# Reshaping a minibinder against a response regulatory domain

A phenylalanine on a β-strand sits at the heart of this binding site, flanked by a loop on one side and a methionine-bearing helix on the other. The target is a response regulatory domain-containing protein from Acidobacteriota, and the sequence shown may be one domain of it.

Target sequence: MRVRASALLTSLTKRLLRHKEPVPPVILFVDDDELVRSYVSRVLRQAGYRTAIAKDAADAMRVASADGPFNLLLTDLMMPQMNGDELARRLRVKQPDLPVLYLTGFSDRLFSERMTLWEGEAFLEKPCTPKGLLEAVSMISLTCSAS

Starting binder sequence: SLREFLEALLEAAAAQSPHQEKFVRTQIELFLNFRARGDEEGRRQAERQEEFFRRLAEAYAERAAQ

A model of the two together, with the target as the first chain:
């Protein structure tokens, strides 16, 4: 069977359109403070990320069902009803390699020291600057390449 | 040695920025705490964190080779 010249041209055109611009990475950000959600979302978007926000773990699971998949889960570690580590486990059912960055405060230290950490998970201490947040997001991306 | 590896990793992070240094230092502190547990679970968790460190070291080494 011969490949027609028009079929080859169509294939090349489709490839060029797909390389026209990369799809920005999508971060699911979970925090119960409305001002923090708005501020962090703005910082991430200004750096070129797409963001989906959620106020708690239940909300995050609804958002993930509707808008997944994601390139990173950025979540408070300590949250009412379901902590960020359990949320990560549930989201990893659909995305086993989902990178996770946990936001920890001083009072969270004892809990974080007893957690089970999985491959592709790390902590970011609060408070953090916008640059510190963006560098942590970048660094966890470096550690999550498939082998 | 492991101590020398972690110190080199921290120096590489510090050379990039104080924010990378702080981030890596936080992970190292957690790793050392896992090792200090002295039980099987702590050992398994420390091994997972070693993979994180290894991947970071590879990334810094690749940047240095550029």
């Amino acid at each position: 069977m011969r490949v027609r010249a028009s079929a080859l041209l169509t294939s090349l055109t489709k490839r060029l359109l797909r390389h026209k611009e990369p799809v920005p990475p999508v971060i699911l950000f979970v925090d119960d403070d409305e001002l923090v959600r708005s501020y962090v979302s703005r910082v991430l978007r200004q750096a070129g990320y797409r963001t989906a926000i959620a106020k708690d773990a239940a909300d995050a699971m609804r958002v993930a069902s509707a808008d997944g998949p994601f390139n990173l889960l950025l979540t408070d570690l300590m949250m009412p009803q379901m902590n960020g580590d359990e949320l990560a486990r549930r989201l990893r059912v659909k995305q086993p390699d989902l990178p996770v960055l946990y936001l920890t405060g001083f009072s969270d230290r004892l809990f974080s020291e007893r957690m089970t950490l999985w491959e592709g998970e790390a902590f970011l201490e609060k408070p953090c600057t916008p640059k510190g947040l963006l560098e942590a997001v970048s660094m966890i991306s470096l550690t999550c390449s498939a082998s | 040695s492991l101590r020398e590896f972690l110190e080199a990793l921290l120096e590489a992070a510090a050379a990039q920025s104080p924010h990378q240094e702080k981030f890596v230092r936080t992970q190292i502190e957690l790793f050392l705490n896992f090792r200090a547990r002295g039980d099987e679970e702590g050992r398994r968790q420390a091994e997972r964190q070693e993979e994180f460190f290894r991947r970071l070291a590879e990334a810094y080494a690749e940047r240095a080779a550029q």

All structures and binding outcomes here are computational estimates, and none has been measured.

The binder has 66 residues, so every residue numbered above 100 belongs to the target. Binder helix 2 meets the strand carrying that phenylalanine, Phe123, while helix 3 reaches from the loop around Leu117 to Met139. Each round makes substitutions in the incumbent, the best design so far, and is judged against it.

## Round 1: Gln27→Asn and Phe34→Val

What happens when two helix 2 side chains shrink? Predicted binding is stronger, and both substitutions are kept. Asn27 preserves the hydrogen bond to the target's Phe123 backbone. Val34 gives up Leu117 and only grazes Glu113, while binder Phe23 gains contact with Phe123 and Arg37 bonds to the Glu113 backbone. Neither substitution can be credited alone.

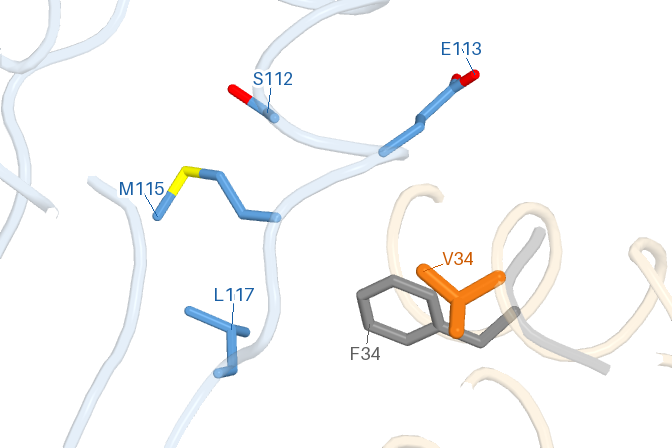
Phe34→Val, with the old side chain gray, the new one orange, and target Ser112, Glu113, Met115 and Leu117 blue. Throughout, dashed lines are the polar contacts of just the one model drawn; the discussion ignores those that don't recur across predictions.

## Round 2: Gln20→Ala

How does a methyl group fare at this helix 2 position? It is predicted to be beneficial and carries forward. Ala20 still touches target Glu135 but leaves Met139. Binder Tyr60 and Arg63 now engage Glu135 through a hydrogen bond and a salt bridge. Making room for them may outweigh the loss of Ser17's bond to Glu135 and Phe23's contacts with Leu101 and Phe123.

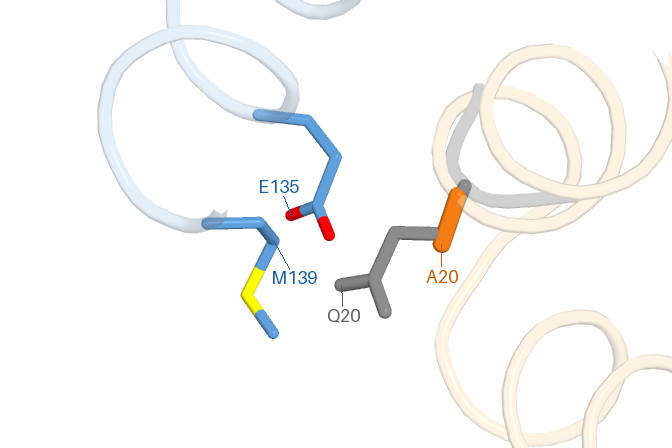
Gln20→Ala beside target Glu135 and Met139.

## Round 3: Thr26→Ala and Arg55→Gln

What follows from removing a hydroxyl in helix 2 and a charge in helix 3? The variant greatly underperforms in silico and is dropped. Thr26 lightly touches target Phe123 and Glu125, while Arg55 lies against Thr143 and bonds to its backbone. The variant cannot be placed reliably, so the cause is unresolved.

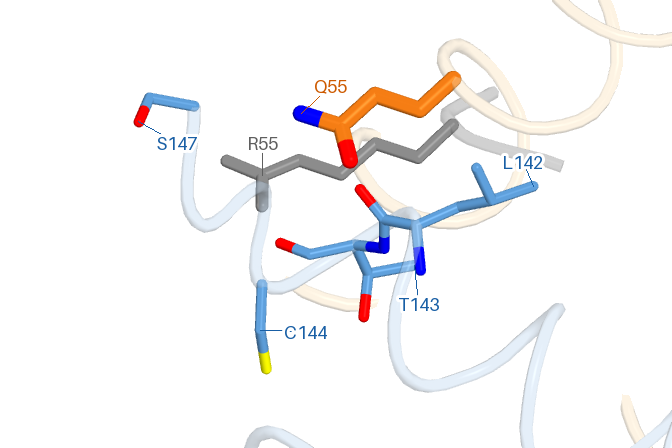
Arg55→Gln near target Leu142, Thr143 and Cys144.

## Round 4: Lys22→Tyr, Phe23→Ile and Asn33→His

How does helix 2 respond to relocating its aromatic rings? Predicted binding is much weaker, and the incumbent stays. Tyr22 trades a hydrogen bond to the target's Pro127 backbone for one to Glu125. Ile23 keeps Ala136 but leaves Ala122 for Leu124, Glu135 and Met139, and His33 loses Glu113. Binder Gln45 and Tyr60 also lose hydrogen bonds, so the damage may be widely spread.

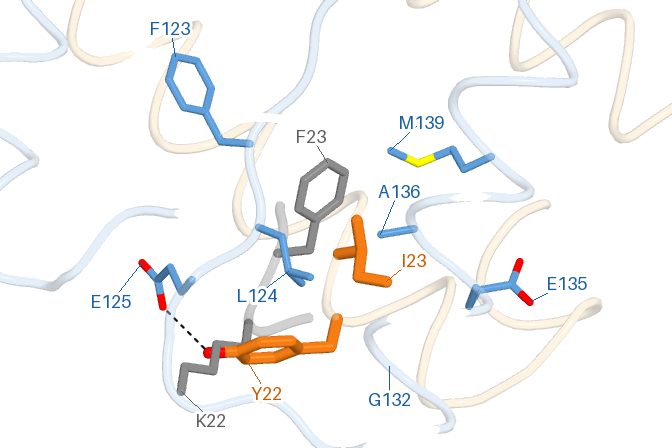
Phe23→Ile and Lys22→Tyr among target Leu124, Glu125, Glu135, Ala136 and Met139.

## Round 5: His19→Gly

Does this helix 2 side chain matter? Removing it is predicted to be harmful, so histidine stays. His19 rests against target Lys131, Gly132 and Glu135, whereas glycine merely brushes Gly132. Lost packing and glycine's low helix propensity may outweigh new binder contacts with Phe123 and Glu125.

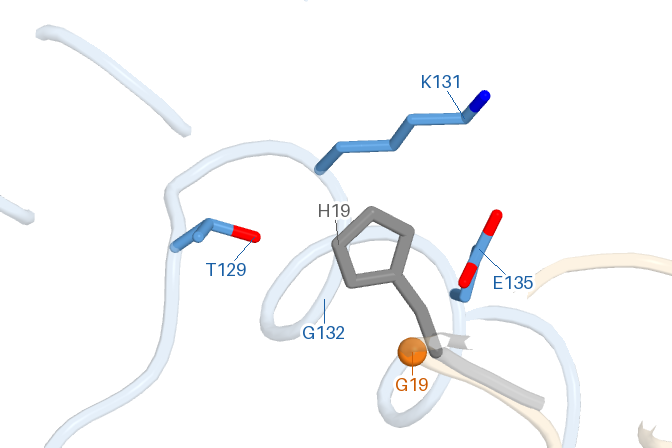
His19→Gly facing target Thr129, Lys131, Gly132 and Glu135.

## Round 6: Ala8→Glu, Gln16→Tyr and Gln45→Arg

What do two helix 1 substitutions and a helix 3 arginine do together? The combination is inferior by the score and is discarded. Position 8 has no stable contact either way. Tyr16 newly reaches target Glu135 and Met139, while binder Ala20, Tyr60 and Arg63 let go of Glu135. Arg45 still touches Thr116 but lacks glutamine's bonds to the Met115 and Leu117 backbone. Either disruption could matter.

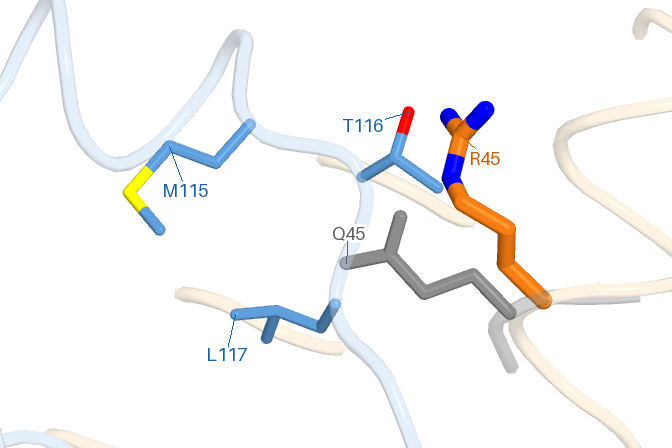
Gln45→Arg beside target Met115, Thr116 and Leu117.

## Round 7: Glu41→Phe and Tyr60→Trp

What does extra aromatic bulk on helix 3 bring? It is predicted to be deleterious and is not kept. Phe41 lies against target Arg114 and Thr116, where glutamate only skims Thr116. Trp60 retains Met139 but lacks the hydroxyl for bonding to Glu135, and binder Arg63 loses its salt bridge there. New bonds from Ser17 and the Ala20 backbone to Glu135 apparently do not compensate.

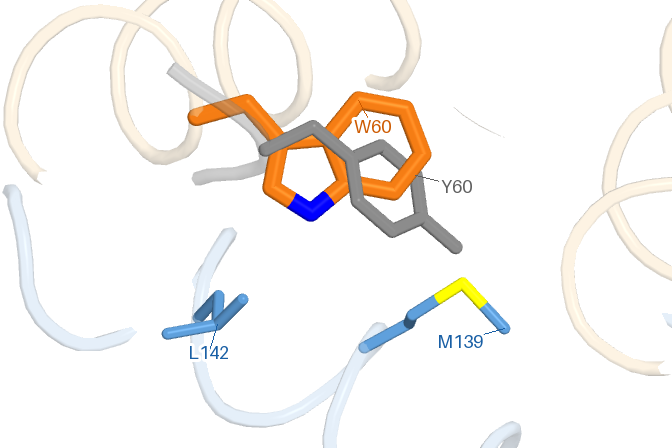
Tyr60→Trp near target Met139 and Leu142, with the old binder laid onto the new pose.

## Round 8: Asn27→Tyr

How does a ring compare with a small amide facing the strand? Tyrosine is far inferior by the score, and asparagine remains. Asn27 fits against target Ala122 and hydrogen-bonds to the Phe123 backbone. The variant has no dependable modelled arrangement, plausibly because the ring is too large and cannot reproduce that bond.

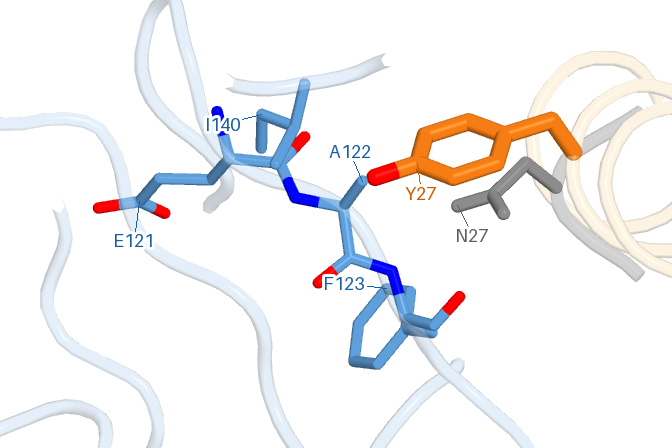
Asn27→Tyr near target Ala122, Phe123 and Ile140, with the variant laid onto the earlier pose.

## Round 9: Lys22→Arg

Does the kind of positive side chain matter here on helix 2? Arginine outperforms lysine in silico and joins the incumbent. It keeps the bond to the target's Pro127 backbone and adds one to the Glu125 backbone, probably because its broad guanidinium group can span nearby carbonyls. Binder Thr26 also bonds to Glu125, and Asn27 settles against Phe123.

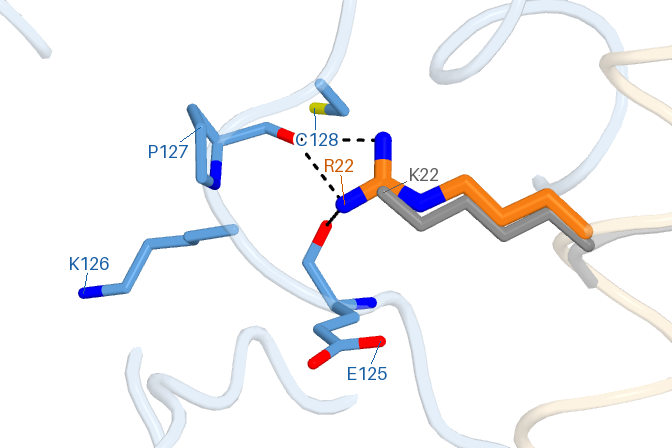
Lys22→Arg alongside target Glu125, Lys126, Pro127 and Cys128.

## Round 10: Arg22→Ile, Glu29→Arg and Leu30→Phe

What comes of redistributing charge and bulk along helix 2? The set is predicted to be roughly neutral, leaving the incumbent in place. Ile22 loses arginine's backbone bonds, Arg29 switches its salt bridge from target Arg109 to Glu125, and Phe30 adds Glu113 to leucine's contacts with Ser112 and Phe123. Gains and losses may cancel.

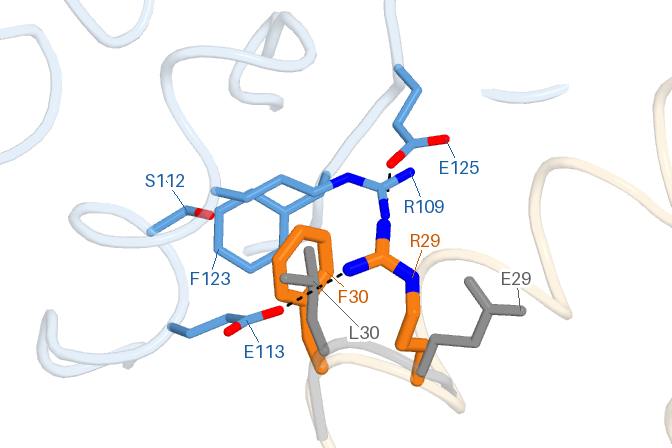
Leu30→Phe and Glu29→Arg with target Arg109, Ser112, Glu113, Phe123 and Glu125.

## Round 11: Arg48→Tyr, Glu51→Ala and Tyr60→Glu

How does a new charge pattern on helix 3 fare? Predicted binding is far weaker, so it is rejected. The binder shifts, with Tyr48 lying against target Leu117 and Trp118 in place of arginine's bond to the Leu117 backbone. Ala51 newly touches Glu119. Glu60 loses the Glu135 bond and most contact with Met139, and Arg63's salt bridge disappears. Repulsion between Glu60 and Glu135 may contribute.

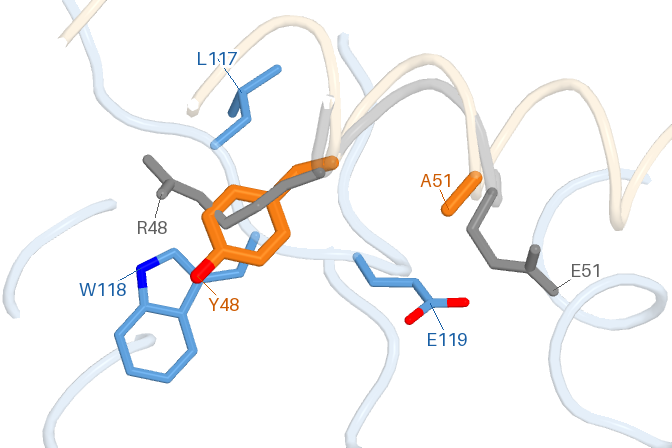
Arg48→Tyr and Glu51→Ala by target Leu117, Trp118 and Glu119, with the old binder laid onto the new pose.

## Round 12: Gln45→Arg

What does this helix 3 substitution do alone? It underperforms in silico, and glutamine stays. Contact with target Thr116 survives, but the bonds to the Met115 and Leu117 backbone vanish, as does binder Arg48's bond to Leu117. The shorter amide seems better matched to this loop.

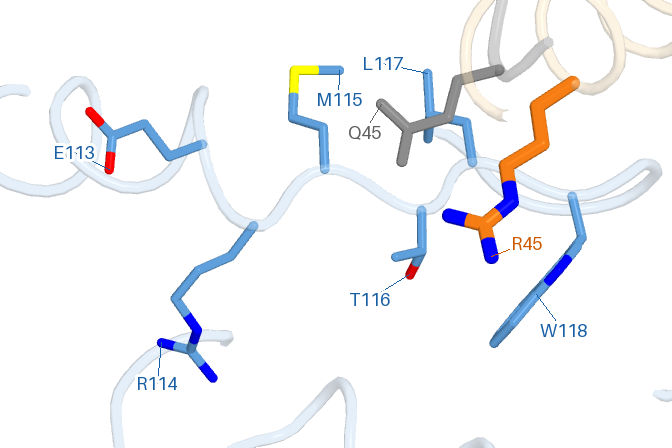
Gln45→Arg beside the target stretch from Glu113 to Trp118.

## Round 13: Gln49→Phe, Phe52→Asn and Ala59→Arg

What if helix 3 moves a ring and gains an arginine? The trio is predicted to be helpful and becomes part of the incumbent. Phe49 adds target Phe123 to the existing Leu117 contact. Asn52 gives up Ala122 and Thr143 to touch Glu119 and bond to the backbone of Trp118, Gly120 and Glu121.

Where alanine only brushes Met139 and Leu142, Arg59 lies along Met139 and bonds to the backbone of Ser138, Met139 and Ser141. Free carbonyls at a helix end generally suit arginine, though no substitution is isolated here. Binder Thr26 and Asn33 lose their hydrogen bonds.

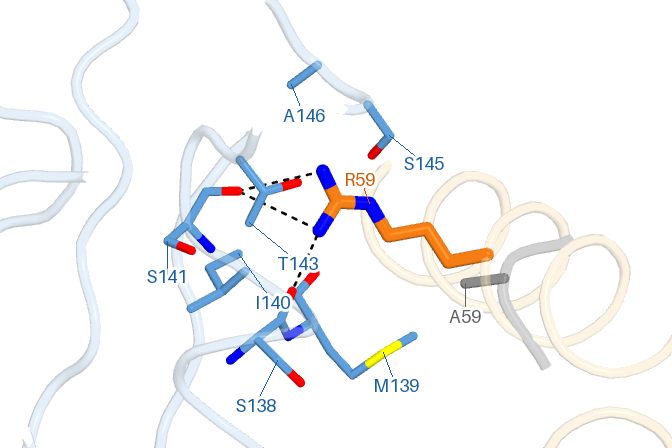
Ala59→Arg with target Ser138, Met139, Ile140 and Ser141.

## Round 14: Ala20→Met and Gln45→Arg

What is the effect of lengthening a side chain on each of helices 2 and 3? The pair is predicted to be highly deleterious and is dropped. Ala20 sits against target Glu135, and Gln45 touches Thr116 and bonds to the Leu117 backbone. The variant's placement is too uncertain to show what replaces these contacts.

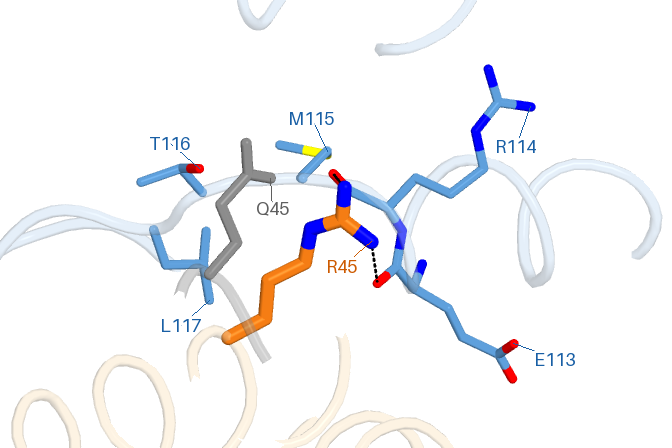
Gln45→Arg near target Glu113 through Leu117.

## Round 15: Gln16→Tyr, His19→Asn and Gln45→Arg

How do substitutions spread over three helices combine? Predicted binding is much weaker, and none is retained. Gln16 has no lasting contact to lose, but His19 covers target Thr129, Lys131 and Gly132, and Gln45 holds the loop. No trustworthy complex emerges, so blame cannot be divided.

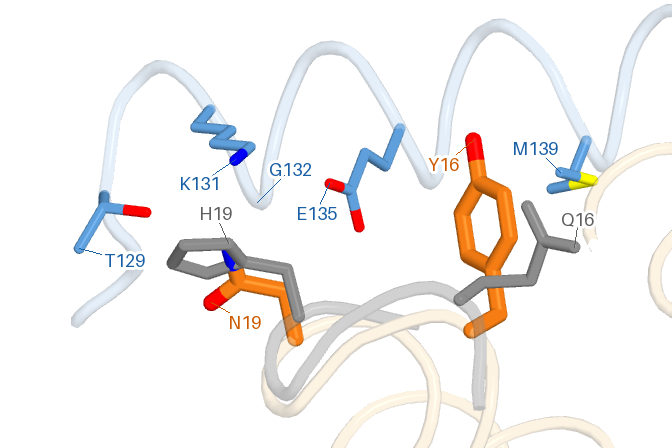
His19→Asn and Gln16→Tyr near target Thr129, Lys131, Gly132, Glu135 and Met139.

## Round 16: Ala20→Met and Thr26→Phe

What do larger hydrophobic groups do on helix 2? They underperform badly in silico, and the incumbent stands. Met20 adds target Met139 and bonds through its own backbone to Glu135. Phe26 turns light contact into packing against Thr104, Arg109, Phe123 and Glu125. However, the binder shifts: Arg22 loses its Glu125 backbone bond, Val34 leaves Leu117 and Arg48 leaves Trp118. Local bulk may disturb the wider fit.

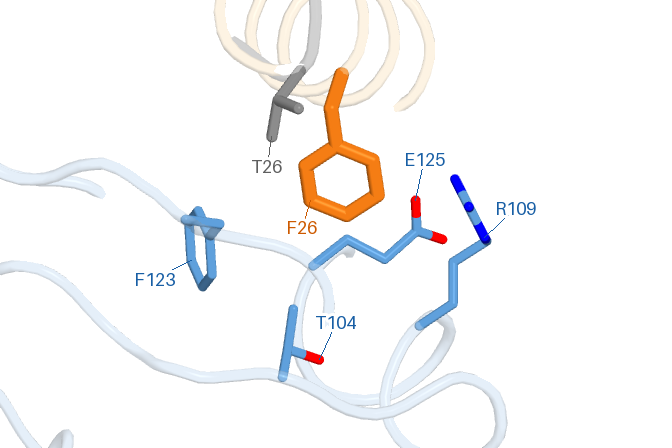
Thr26→Phe among target Thr104, Arg109, Phe123 and Glu125, with the old binder laid onto the new pose.

## Round 17: Asn27→Leu, Phe31→Met and Glu51→Lys

What results from two nonpolar replacements in helix 2 and a charge reversal in helix 3? The variant is far inferior by the score and is set aside. Phe31 scarcely reaches target Leu117, and Glu51 sits near the like-charged Glu119, where lysine might seem attractive. Leucine, however, cannot make Asn27's bond to the Phe123 backbone. That loss is only a possible cause, since the variant cannot be positioned reliably.

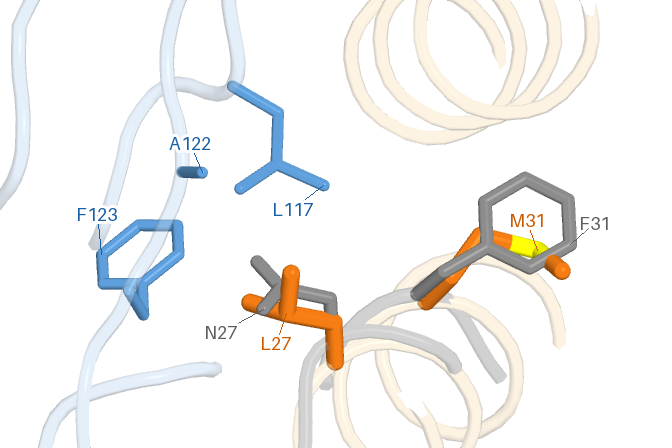
Asn27→Leu and Phe31→Met by target Leu117, Ala122 and Phe123, with the variant laid onto the earlier pose.

## Round 18: Gln45→Arg

How does this substitution behave now that helix 3 has changed? It is predicted to be very harmful, so Gln45 remains. Arginine bonds to the target backbone at Glu113, Arg114 and Met115 and still touches Thr116. Yet glutamine's Leu117 bond is gone, and binder Arg37 loses Glu113. Which backbone groups are engaged may matter more than how many.

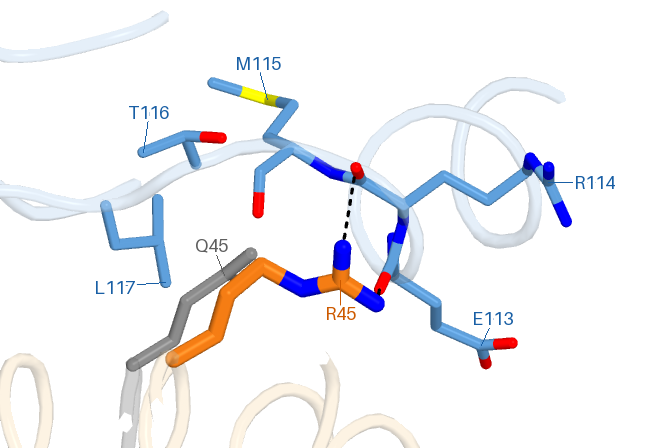
Gln45→Arg with target Glu113, Arg114, Met115, Thr116 and Leu117.

## Round 19: Glu29→Arg, Leu30→Ala and Ala36→Arg

What happens when helix 2 gains positive charge and loses a leucine? Predicted binding is far weaker, and the incumbent is unchanged. Glu29 only grazes target Arg109, Ala36 has no stable partner, and Leu30 rests on Phe123. Uncovering that ring may be costly, but there is no reliable model of the variant to confirm it.

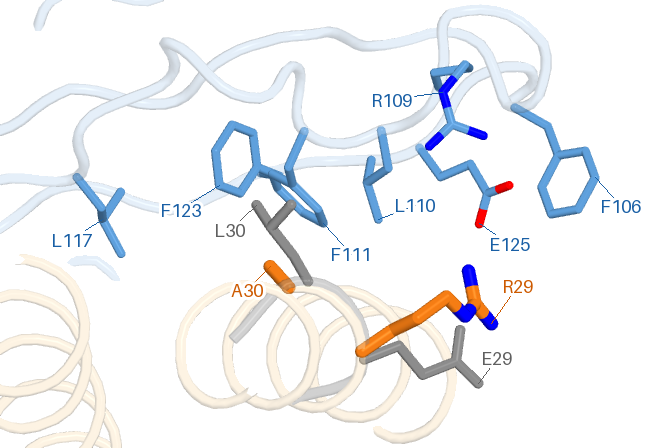
Leu30→Ala and Glu29→Arg near target Arg109, Leu117, Phe123 and Glu125.

## The resulting design

The best design is the incumbent from round 13, carrying Gln20→Ala, Lys22→Arg, Gln27→Asn, Phe34→Val, Gln49→Phe, Phe52→Asn and Ala59→Arg. Its predicted binding is far stronger than the starting binder's, and its interface is modelled with confidence.

Final binder sequence: SLREFLEALLEAAAAQSPHAERFVRTNIELFLNVRARGDEEGRRQAERFEENFRRLAERYAERAAQ

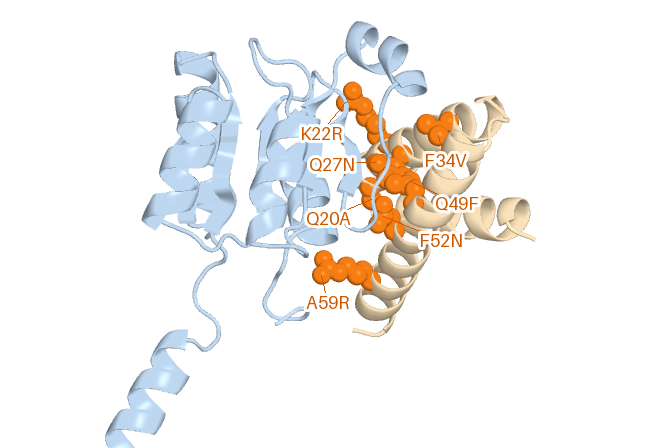
The whole final complex, with the target pale blue, the binder pale orange and side chains that differ from the start as orange spheres.

## What this target wants from a binder

The predictions favor a hydrophobic center surrounded by hydrogen bonds to the target's backbone. Binder Phe23, Leu30 and Phe49 gather around target Phe123, with Val34 and Phe49 covering Leu117. Amides suit positions 27, 45 and 52, facing the strand and loop, while arginines at 22, 37, 48 and 59 reach backbone around the rim. Support for the substitutions at 34, 49, 52 and 59 comes only from combinations.

Along the target helix, the models favor histidine at 19 and a small residue at 20, with Tyr60 and Arg63 engaging Glu135 and Leu56 resting against Met139.

They disfavor arginine at 45, tyrosine at 27 and glycine at 19, each tested alone. Grouped substitutions also caution against methionine at 20, replacing Tyr60 and trimming Leu30. Extra contacts are not expected to strengthen binding reliably when they displace existing backbone bonds or the polar network around Glu135.